The target is acylphosphatase: MKTRVHVIISGRVQGVWYRASTKQKAEALGLTGWVKNTADGNVEAMFEGDESSVDEMIAWCRKGPPLAQVAEVKVSEKCVGGTCSNFAVLHD

The starting antibody Fv, with VH and VL each numbered sequentially: VH: EVQLVQSGAEVKKPGESLKISCKGSGYSLNYAWIGWVRQMPGKGLEWMGDIKMAAGFTTYSEKFKVQVTISADKSISTAYLQWSSLKASDTAMYYCARTGDITPYGDFNVLEYWGQGTLVTVSS VL: DIVMTQTPLSLSVTPGQPASISCRSSQSLYLYFAGDLLHWYLQKPGQSPQLLIYKASNRASGVPDRFSGSGSGTDFTLKISRVEAEDVGVYYCSQTYQVPYTFGQGTKVEIK

Backbone model:
């Protein structure tokens, strides 16, 4: 079953290789979507793909790369309506 | 050019409070992590913690977590290191240091730019 | 915490001769898309630390090519091909793989 989720990740998550690690993990799980830094110091991401792979991705987000200290991962599910063709790091 | 300019040397007594500063110029500190590094007399370097200037998010080494407060005033591009009650064991040189550029393509988290240091002497 | 161990802790070198400093970490510092997050600093007498080498082998801007870094994972080496008088000071390795960031004990380099 395909799902699409939006997450906001807070804590020590910028300047810690979080976005690059997220991309690598998402690609290893076969997910599409995007990840970016936010102006208020968080990381924002969208993951789309197989439900079990999306669940595994969210579990990984709660830990992140070694330099990260994740305080919270806020998850909201969204209906599958648009699809991404790849996984990208977004800018701005 | 990137510069970090620290406040001047301090001579204090045990129990007194202190707030030392690190002012950045030549770039916006809002996109940087500013770290604090202690060097006790004749000793090596110890990372104390840092602050993400834009977010105000702080990280502490567990060793220093309850001993100091790290803060910033981003309107004047200044980070602070603060003690509520100094001990003789706080006598040391204190450096601030900034990471390199943080970009959407990568995270250069090396302490590339260093302040000149602030000597804090705590004695009775 | 990642323990960084430097050897030797002190070097006395004849000018023009090579010097080599070893740094060993208590765990791998390798991060797939970033490389080895191990850095070298020099603190000259009375000065702030200055970055020499970042990510194991990359010279920082303005650092002479007589300085080179090598190694991976847990074992790293800083080499100075021909020590000059201006190279005197204390050399530190450092990791930014995880917090807290940690430094080696330092290697004091002197001219004899």
């Amino acid at each position: 079953m395909k799902t699409r989720v939006h997450v906001i990740i807070s804590g020590r998550v910028q300047g810690v290789w979080y976005r690059a690690s997220t991309k690598q993990k998402a690609e290893a799980l076969g997910l599409t979507g995007w990840v970016k830094n936010t102006a208020d110091g968080n990381v924002e991401a969208m993951f789309e793909g197989d439900e079990s792979s999306v669940d595994e991705m969210i579990a990984w987000c709660r830990k992140g790369p070694p330099l990260a200290q994740v305080a919270e991962v806020k998850v909201s599910e969204k209906c599958v309506g648009g699809t991404c063709s790849n996984f990208a790091v977004l800018h701005d | 050019e990137v510069q970090l300019v620290q406040s001047g040397a301090e001579v204090k007594k045990p129990g007194e409070s202190l707030k030392i500063s690190c002012k950045g110029s030549g770039y916006s500190l809002n996109y940087a992590w500013i770290g604090w590094v202690r060097q006790m007399p004749g000793k090596g370097l110890e990372w104390m913690g840092d602050i993400k200037m834009a977010a105000g998010f702080t990280t502490y080494s567990e060793k220093f977590k309850v001993q100091v407060t790290i803060s910033a005033d981003k309107s004047i591009s200044t980070a602070y290191l603060q003690w509520s009650s100094l001990k003789a064991s706080d006598t040391a040189m204190y450096y601030c240091a900034r990471t390199g550029d943080i970009t959407p393509y990568g995270d250069f988290n090396v302490l590339e730019y260093w302040g000149q240091g602030t000597l804090v002497t705590v004695s009775s | 915490d990642i323990v960084m161990t430097q050897t030797p802790l002190s070097l006395s070198v004849t000018p023009g001769q090579p010097a080599s400093i070893s740094c060993r970490s208590s765990q791998s510092l390798y991060l797939y898309f970033a490389g080895d997050l191990l850095h070298w600093y020099l603190q000259k007498p009375g000065q702030s630390p200055q970055l020499l080498i970042y990510k194991a082998s990359n010279r920082a801007s303005g650092v002479p090519d007589r300085f080179s870094g090598s190694g991976s994972g847990t074992d790293f080496t800083l080499k100075i091909s021909r020590v000059e008088a201006e190279d005197v000071g204390v050399y530190y390795c450092s990791q930014t793989y995880q917090v807290p960031y940690t430094f080696g004990q330092g290697t004091k380099v002197e001219i004899k």

Every structure here, and every gain, loss or tie, is a computed estimate and not a measurement.

The first candidate pairs VH Asn109Phe with VL Tyr97Met and scores below the starting design, which remains the incumbent. The original side chains rest against neighbouring target loop residues, VH Asn109 on Leu67 and VL Tyr97 on Pro66. The candidate has no reliable pose, so crowding by the new phenylalanine and loss of the tyrosine ring are only possible explanations.

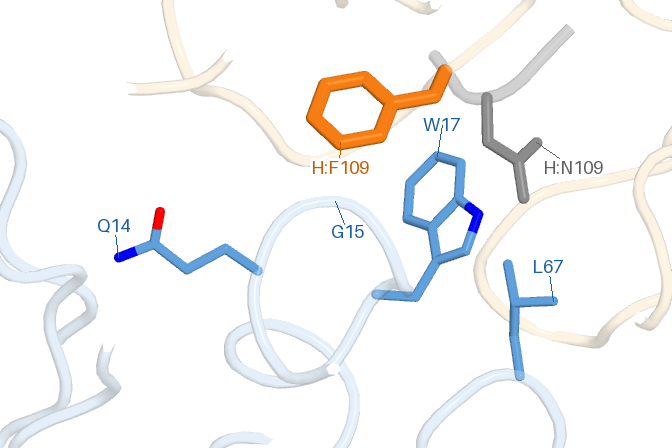
VH Asn109Phe beside target Gln14, Gly15, Trp17 and Leu67, with the old side chain gray, the new one orange and target residues blue. Dashes in these pictures mark polar contacts in a single prediction; some don't hold up in repeat predictions, and the text doesn't count them.

Combining VH Phe57Glu with VL Ala34Ile, Gln98Trp and Tyr101Met scores far below the incumbent. VH Phe57 covers target Gly11 and Arg12, while VL Tyr101 hydrogen-bonds to Arg12 and leans on Leu67. VL Ala34 meets target Trp17, and VL Gln98 skims Pro66 and Leu67. Removing aromatic rings around Arg12 may be costly, but the new pose is too uncertain to tell.

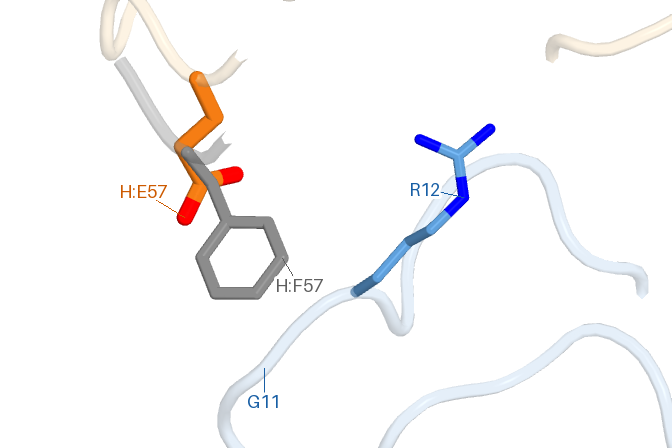
VH Phe57Glu beside target Gly11 and Arg12.

VL Val99Leu alone scores about level with the incumbent. In CDR-L3, valine only grazes target Arg12, Leu67 and Gln69, whereas the longer leucine settles against them. The added contact brings no clear benefit, and valine stays.

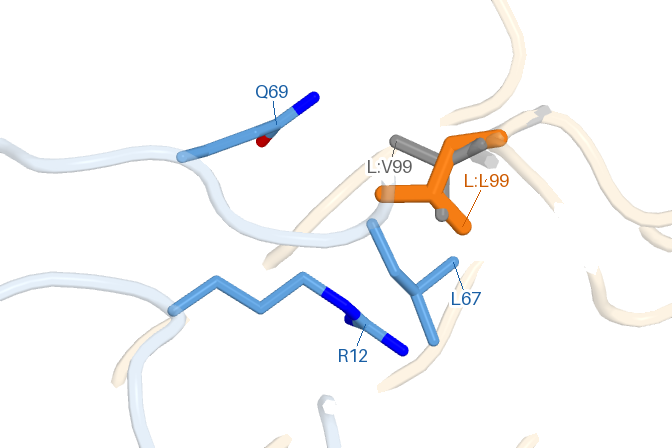
VL Val99Leu with target Arg12, Leu67 and Gln69.

With VH Thr59Met and VL Val99Asn, the candidate scores far below the incumbent. VH Thr59 touches target Arg12 and hydrogen-bonds to it, a role methionine, lacking a hydroxyl, is poorly equipped for. The asparagine also brings a polar amide near target Leu67. Either could matter, but no dependable pose emerges.

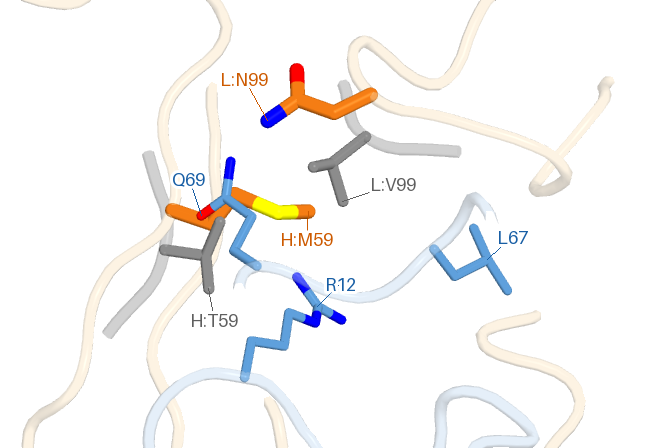
VH Thr59Met and VL Val99Asn near target Arg12, Leu67 and Gln69.

VH Phe57Tyr roughly ties the incumbent and is not kept. Both rings lie against target Gly11 and Arg12, which suggests that the ring supplies the contact and the hydroxyl adds little.

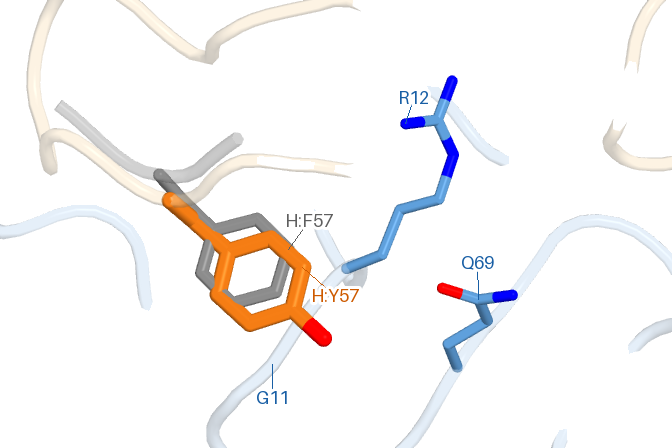
VH Phe57Tyr with target Gly11, Arg12 and Gln69.

The next candidate carries VH Asp50Glu, Phe57Tyr and Tyr105Arg plus VL Phe33Arg, and scores below the incumbent. VH Asp50 forms a salt bridge with target Arg12 that a longer acid might misalign. VL Phe33 spans target Trp17, Ala20, Ser21 and Gln24, an uncharged patch that may not suit arginine, while VH Tyr105 only brushes target His91. Without a trustworthy pose, the cause stays open.

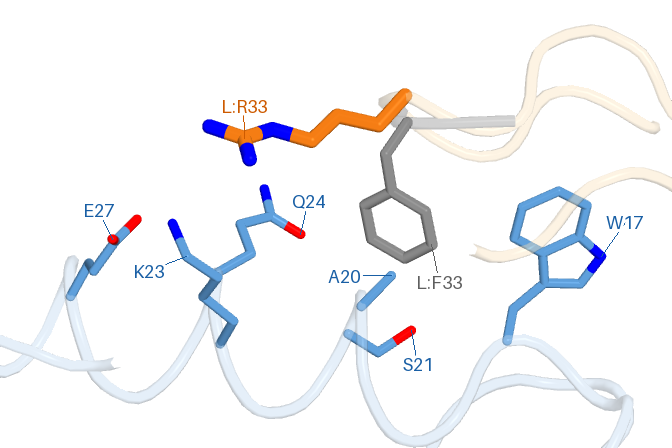
VL Phe33Arg, laid onto the earlier design's pose, near target Trp17, Ala20, Ser21 and Gln24.

VH Phe57Tyr and Pro104Glu, together with VL Tyr32Pro and Phe33Ala, score above the incumbent, and all are carried forward. VH Glu104 keeps the contact with target His91 and adds a hydrogen bond through its backbone, plausibly helped by removing proline's constraints. Elsewhere contact shrinks: VL Pro32 hardly reaches target Gln24, VL Ala33 retains only Ala20 and Ser21, and VH Tyr57 rests on Gly11. Large rings against the target helix thus seem dispensable, though no single replacement can take the credit.

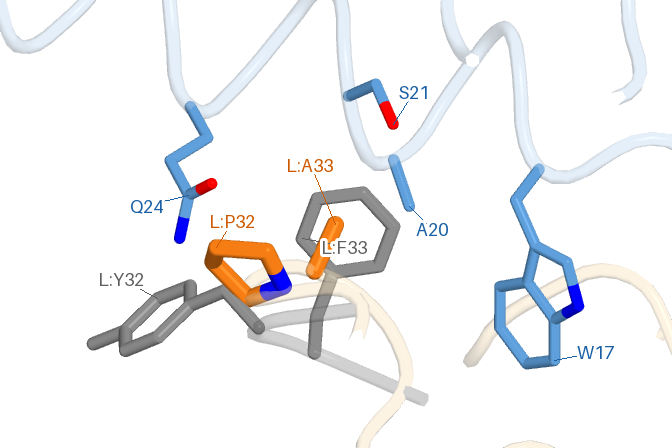
VL Phe33Ala and Tyr32Pro beside target Trp17, Ala20, Ser21 and Gln24.

On this background, VH Lys52Phe scores above the incumbent and takes its place. The CDR-H2 position gives up a hydrogen bond to target Gln14 but still lies against that residue. A flat, neutral ring may suit the spot better than a flexible charge that is costly to bury. Other contacts appear too: VH Tyr31 hydrogen-bonds to the backbone of target Ala39, VH Asn109 meets Trp17, and the VL Pro32 backbone bonds to Gln24.

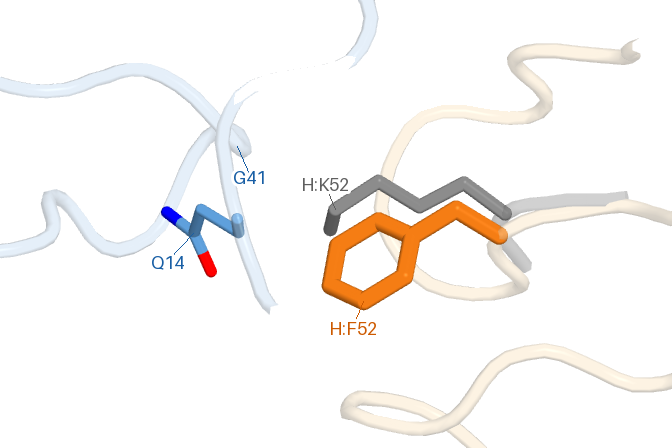
VH Lys52Phe with target Gln14 and Gly41.

Pairing VH Asn109Thr with VL Val99Leu gives a candidate that scores above the incumbent, so both replacements stay. Threonine loses asparagine's hydrogen bond to target Trp17 but remains against Trp17 and Leu67, nonpolar neighbours that may favor its methyl group. VL Leu99 firms up contact with target Arg12 and Leu67. Leucine alone was neutral earlier, which hints at a role for threonine, although the background has since changed.

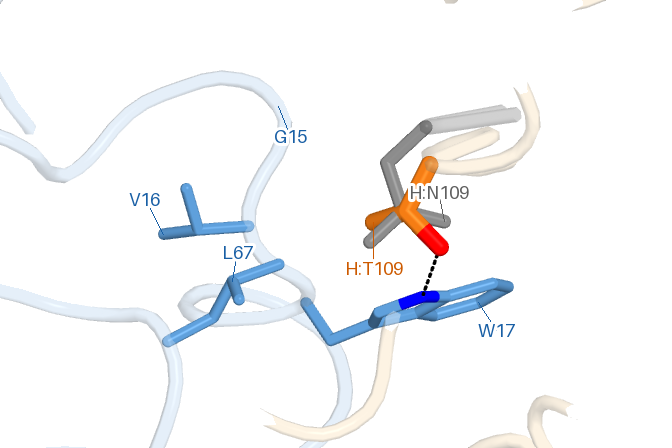
VH Asn109Thr among target Gly15, Val16, Trp17 and Leu67.

VH Thr103Asp with VL Tyr101Phe scores below the incumbent. The backbone hydrogen bond from VH Thr103 to target Arg19 disappears, and the aspartate merely grazes Trp17. VL Phe101 keeps the contact with target Leu67. CDR-H3 gains interactions toward target Val89 and His91, but VH Ile102 leaves Gly15 and VH Tyr31 loses its bond to Ala39, suggesting an unfavorable loop shift.

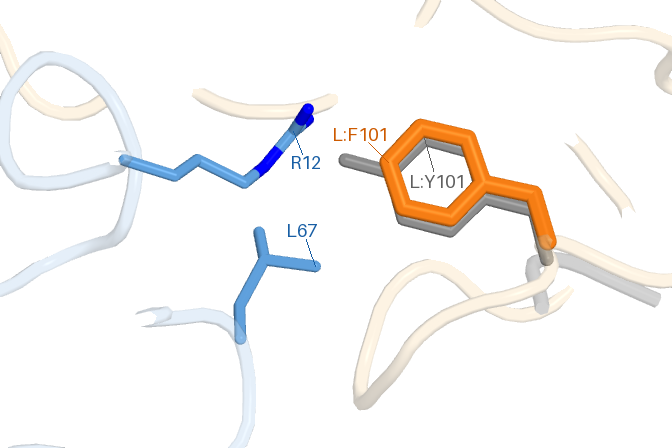
VL Tyr101Phe beside target Arg12 and Leu67.

A candidate with VH Tyr105Asp and Asp107Glu scores below the incumbent. VH Glu107 preserves the salt bridge to target Arg19 and the bonds to the Val16 and Trp17 backbone, even adding one to Gly15. However, VH Asp105 nearly loses target His91, and VH Tyr31 lets go of Ala39. The longer acid may satisfy its own site at the expense of the wider fit, or the missing ring may be responsible.

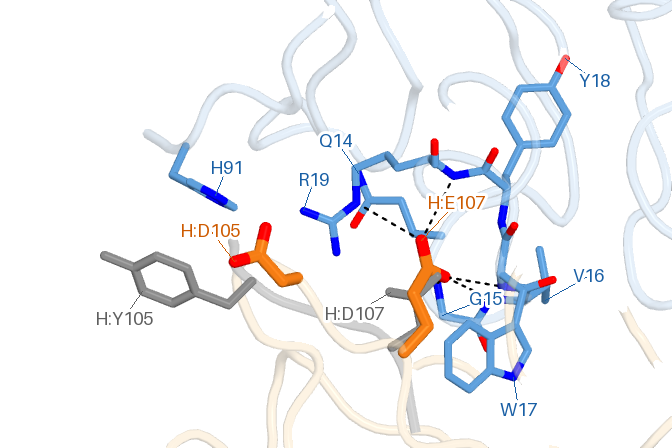
VH Asp107Glu and Tyr105Asp with target Gly15, Val16, Trp17, Arg19 and His91.

Introducing VH Thr109Ile and VL Ala33Leu puts the score far below the incumbent's. Isoleucine touches target Gly15 instead of Trp17 and Leu67, and leucine trades target Ser21 for Gln24 while keeping Ala20. VL Leu37 also comes off target Trp17, and VH Tyr105 off His91. Both replacements add bulk, possibly more than the space around Trp17 accommodates.

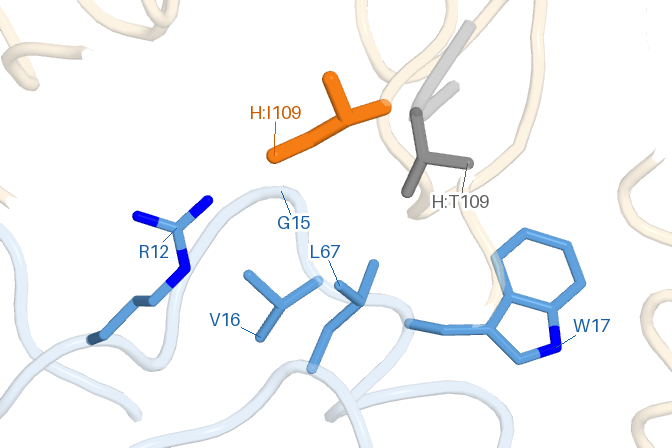
VH Thr109Ile near target Arg12, Gly15, Trp17 and Leu67.

VH Ser28Asn leaves the score essentially unchanged, and the incumbent stands. Neither side chain at this CDR-H1 position makes lasting contact with the target, which probably explains the indifference.

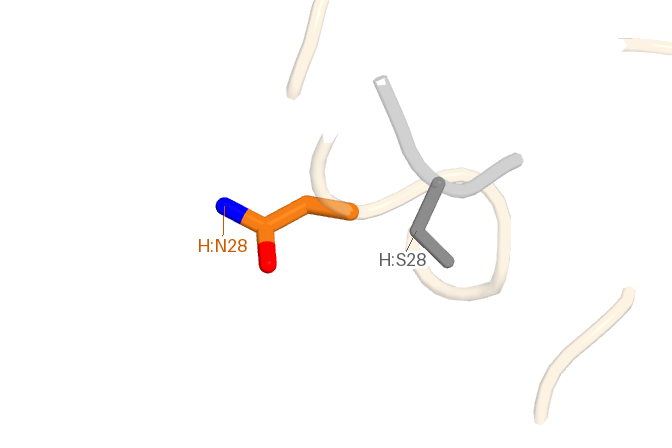
VH Ser28Asn, with no target residue close enough to be drawn.

Together, VH Thr103Asp, Tyr105Val and Thr109Tyr and VL Ala34Leu score far below the incumbent. VH Asp103 swaps a backbone bond to target Arg19 for a salt bridge, and VL Leu34 stays on Trp17. But VH Val105 loses target His91, and the bulky VH Tyr109 abandons Trp17 and Leu67. VH Asp107 gains a backbone bond with target Trp17 while losing Gly15 and Val16. A new charge pair apparently cannot offset this disturbance of CDR-H3.

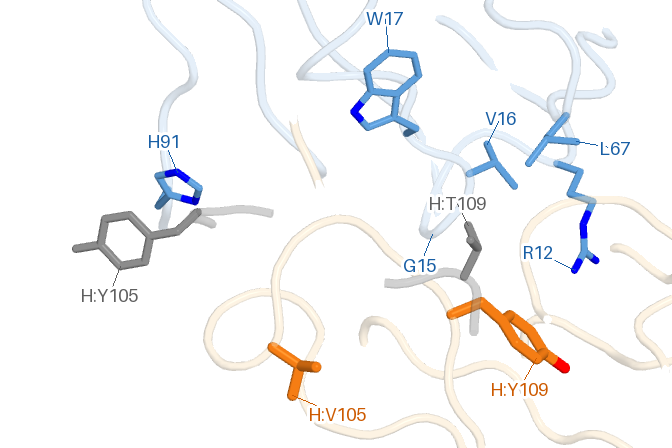
VH Thr109Tyr and Tyr105Val with target Gly15, Trp17, Leu67 and His91.

The candidate bearing VH Tyr57Trp, Gly106Glu and Asp107Asn plus VL Ala33Ser scores far below the incumbent. VH Trp57 still covers target Gly11 and Arg12, and VL Ser33 adds a hydrogen bond to Ser21, but VH Glu106 finds no stable partner. The neutral VH Asn107 loses both the salt bridge to target Arg19 and the bonds to the Val16 and Trp17 backbone, and VH Thr103 also releases Arg19. The missing carboxylate is a likely cause, though it is not tested alone.

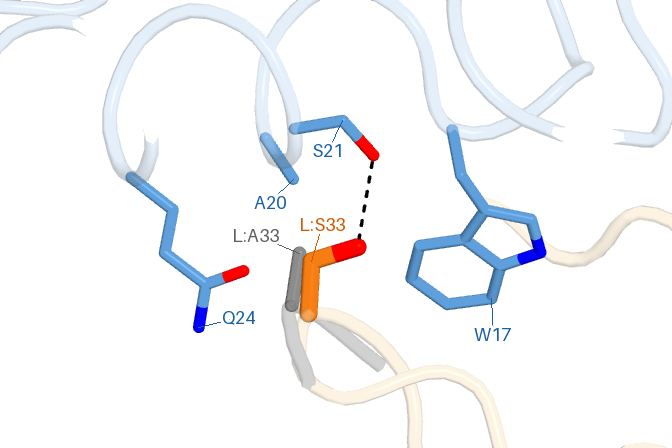
VL Ala33Ser beside target Trp17, Ala20, Ser21 and Gln24.

VH Ala54Val with Ala55Asn scores above the incumbent, and both are adopted. Of the original CDR-H2 alanines, only VH Ala55 reaches target Asp40, and faintly. Now valine rests against Asp40 while asparagine hydrogen-bonds to its backbone. The larger side chains seem to close a gap at the edge of the interface, though their shares cannot be separated.

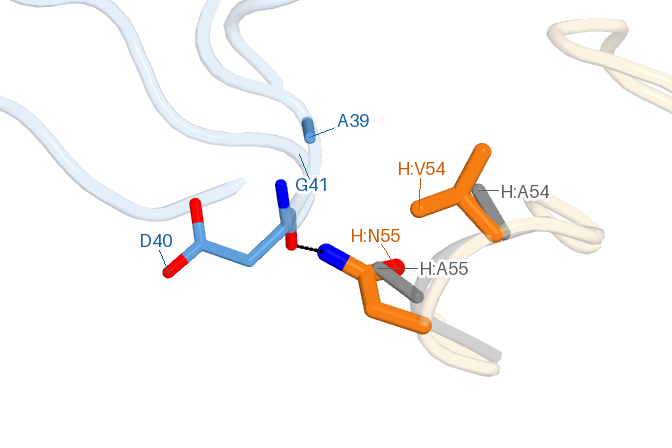
VH Ala54Val and Ala55Asn near target Ala39, Asp40 and Gly41.

This candidate is the best overall, scoring far above the starting design with a confidently predicted interface. It carries VH Lys52Phe, Ala54Val, Ala55Asn, Phe57Tyr, Pro104Glu and Asn109Thr, and VL Tyr32Pro, Phe33Ala and Val99Leu.

Its sequence: VH: EVQLVQSGAEVKKPGESLKISCKGSGYSLNYAWIGWVRQMPGKGLEWMGDIFMVNGYTTYSEKFKVQVTISADKSISTAYLQWSSLKASDTAMYYCARTGDITEYGDFTVLEYWGQGTLVTVSS VL: DIVMTQTPLSLSVTPGQPASISCRSSQSLYLPAAGDLLHWYLQKPGQSPQLLIYKASNRASGVPDRFSGSGSGTDFTLKISRVEAEDVGVYYCSQTYQLPYTFGQGTKVEIK

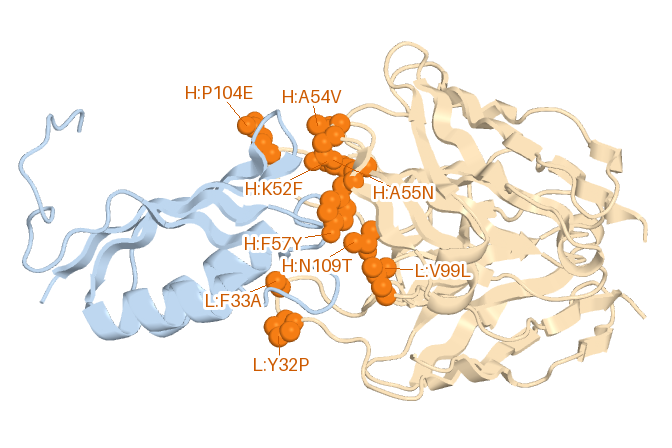
The whole final complex, with the target pale blue, the binder pale orange and side chains that differ from the start as orange spheres.

The predictions favor a binder built around the target stretch from Arg12 to Arg19. A short acid, VH Asp107, engages the target's loop backbone and Arg19. Target Arg12 is best served by an acid at VH Asp50, hydroxyls at VH Thr59 and VL Tyr101, and cover from VH Trp33, VH Tyr57 and VL Leu99. Target Trp17, Pro66 and Leu67 take largely nonpolar contact from VL Leu31, Ala34, Leu37 and Tyr97, with a compact residue such as threonine at VH 109. Phenylalanine at VH 52, against target Gln14, is the only gain traced to a single replacement. Valine and asparagine at VH 54 and 55 are favored beside target Asp40, and alanine suffices at VL 33.

The predictions argue against bulk at VH 109, lengthening or neutralizing VH Asp107, aspartate at VH 103, and stripping target Arg12 of its partners, although each warning rests on combined replacements. An extra hydrogen bond or salt bridge is not expected to improve binding when it comes at the cost of these central contacts.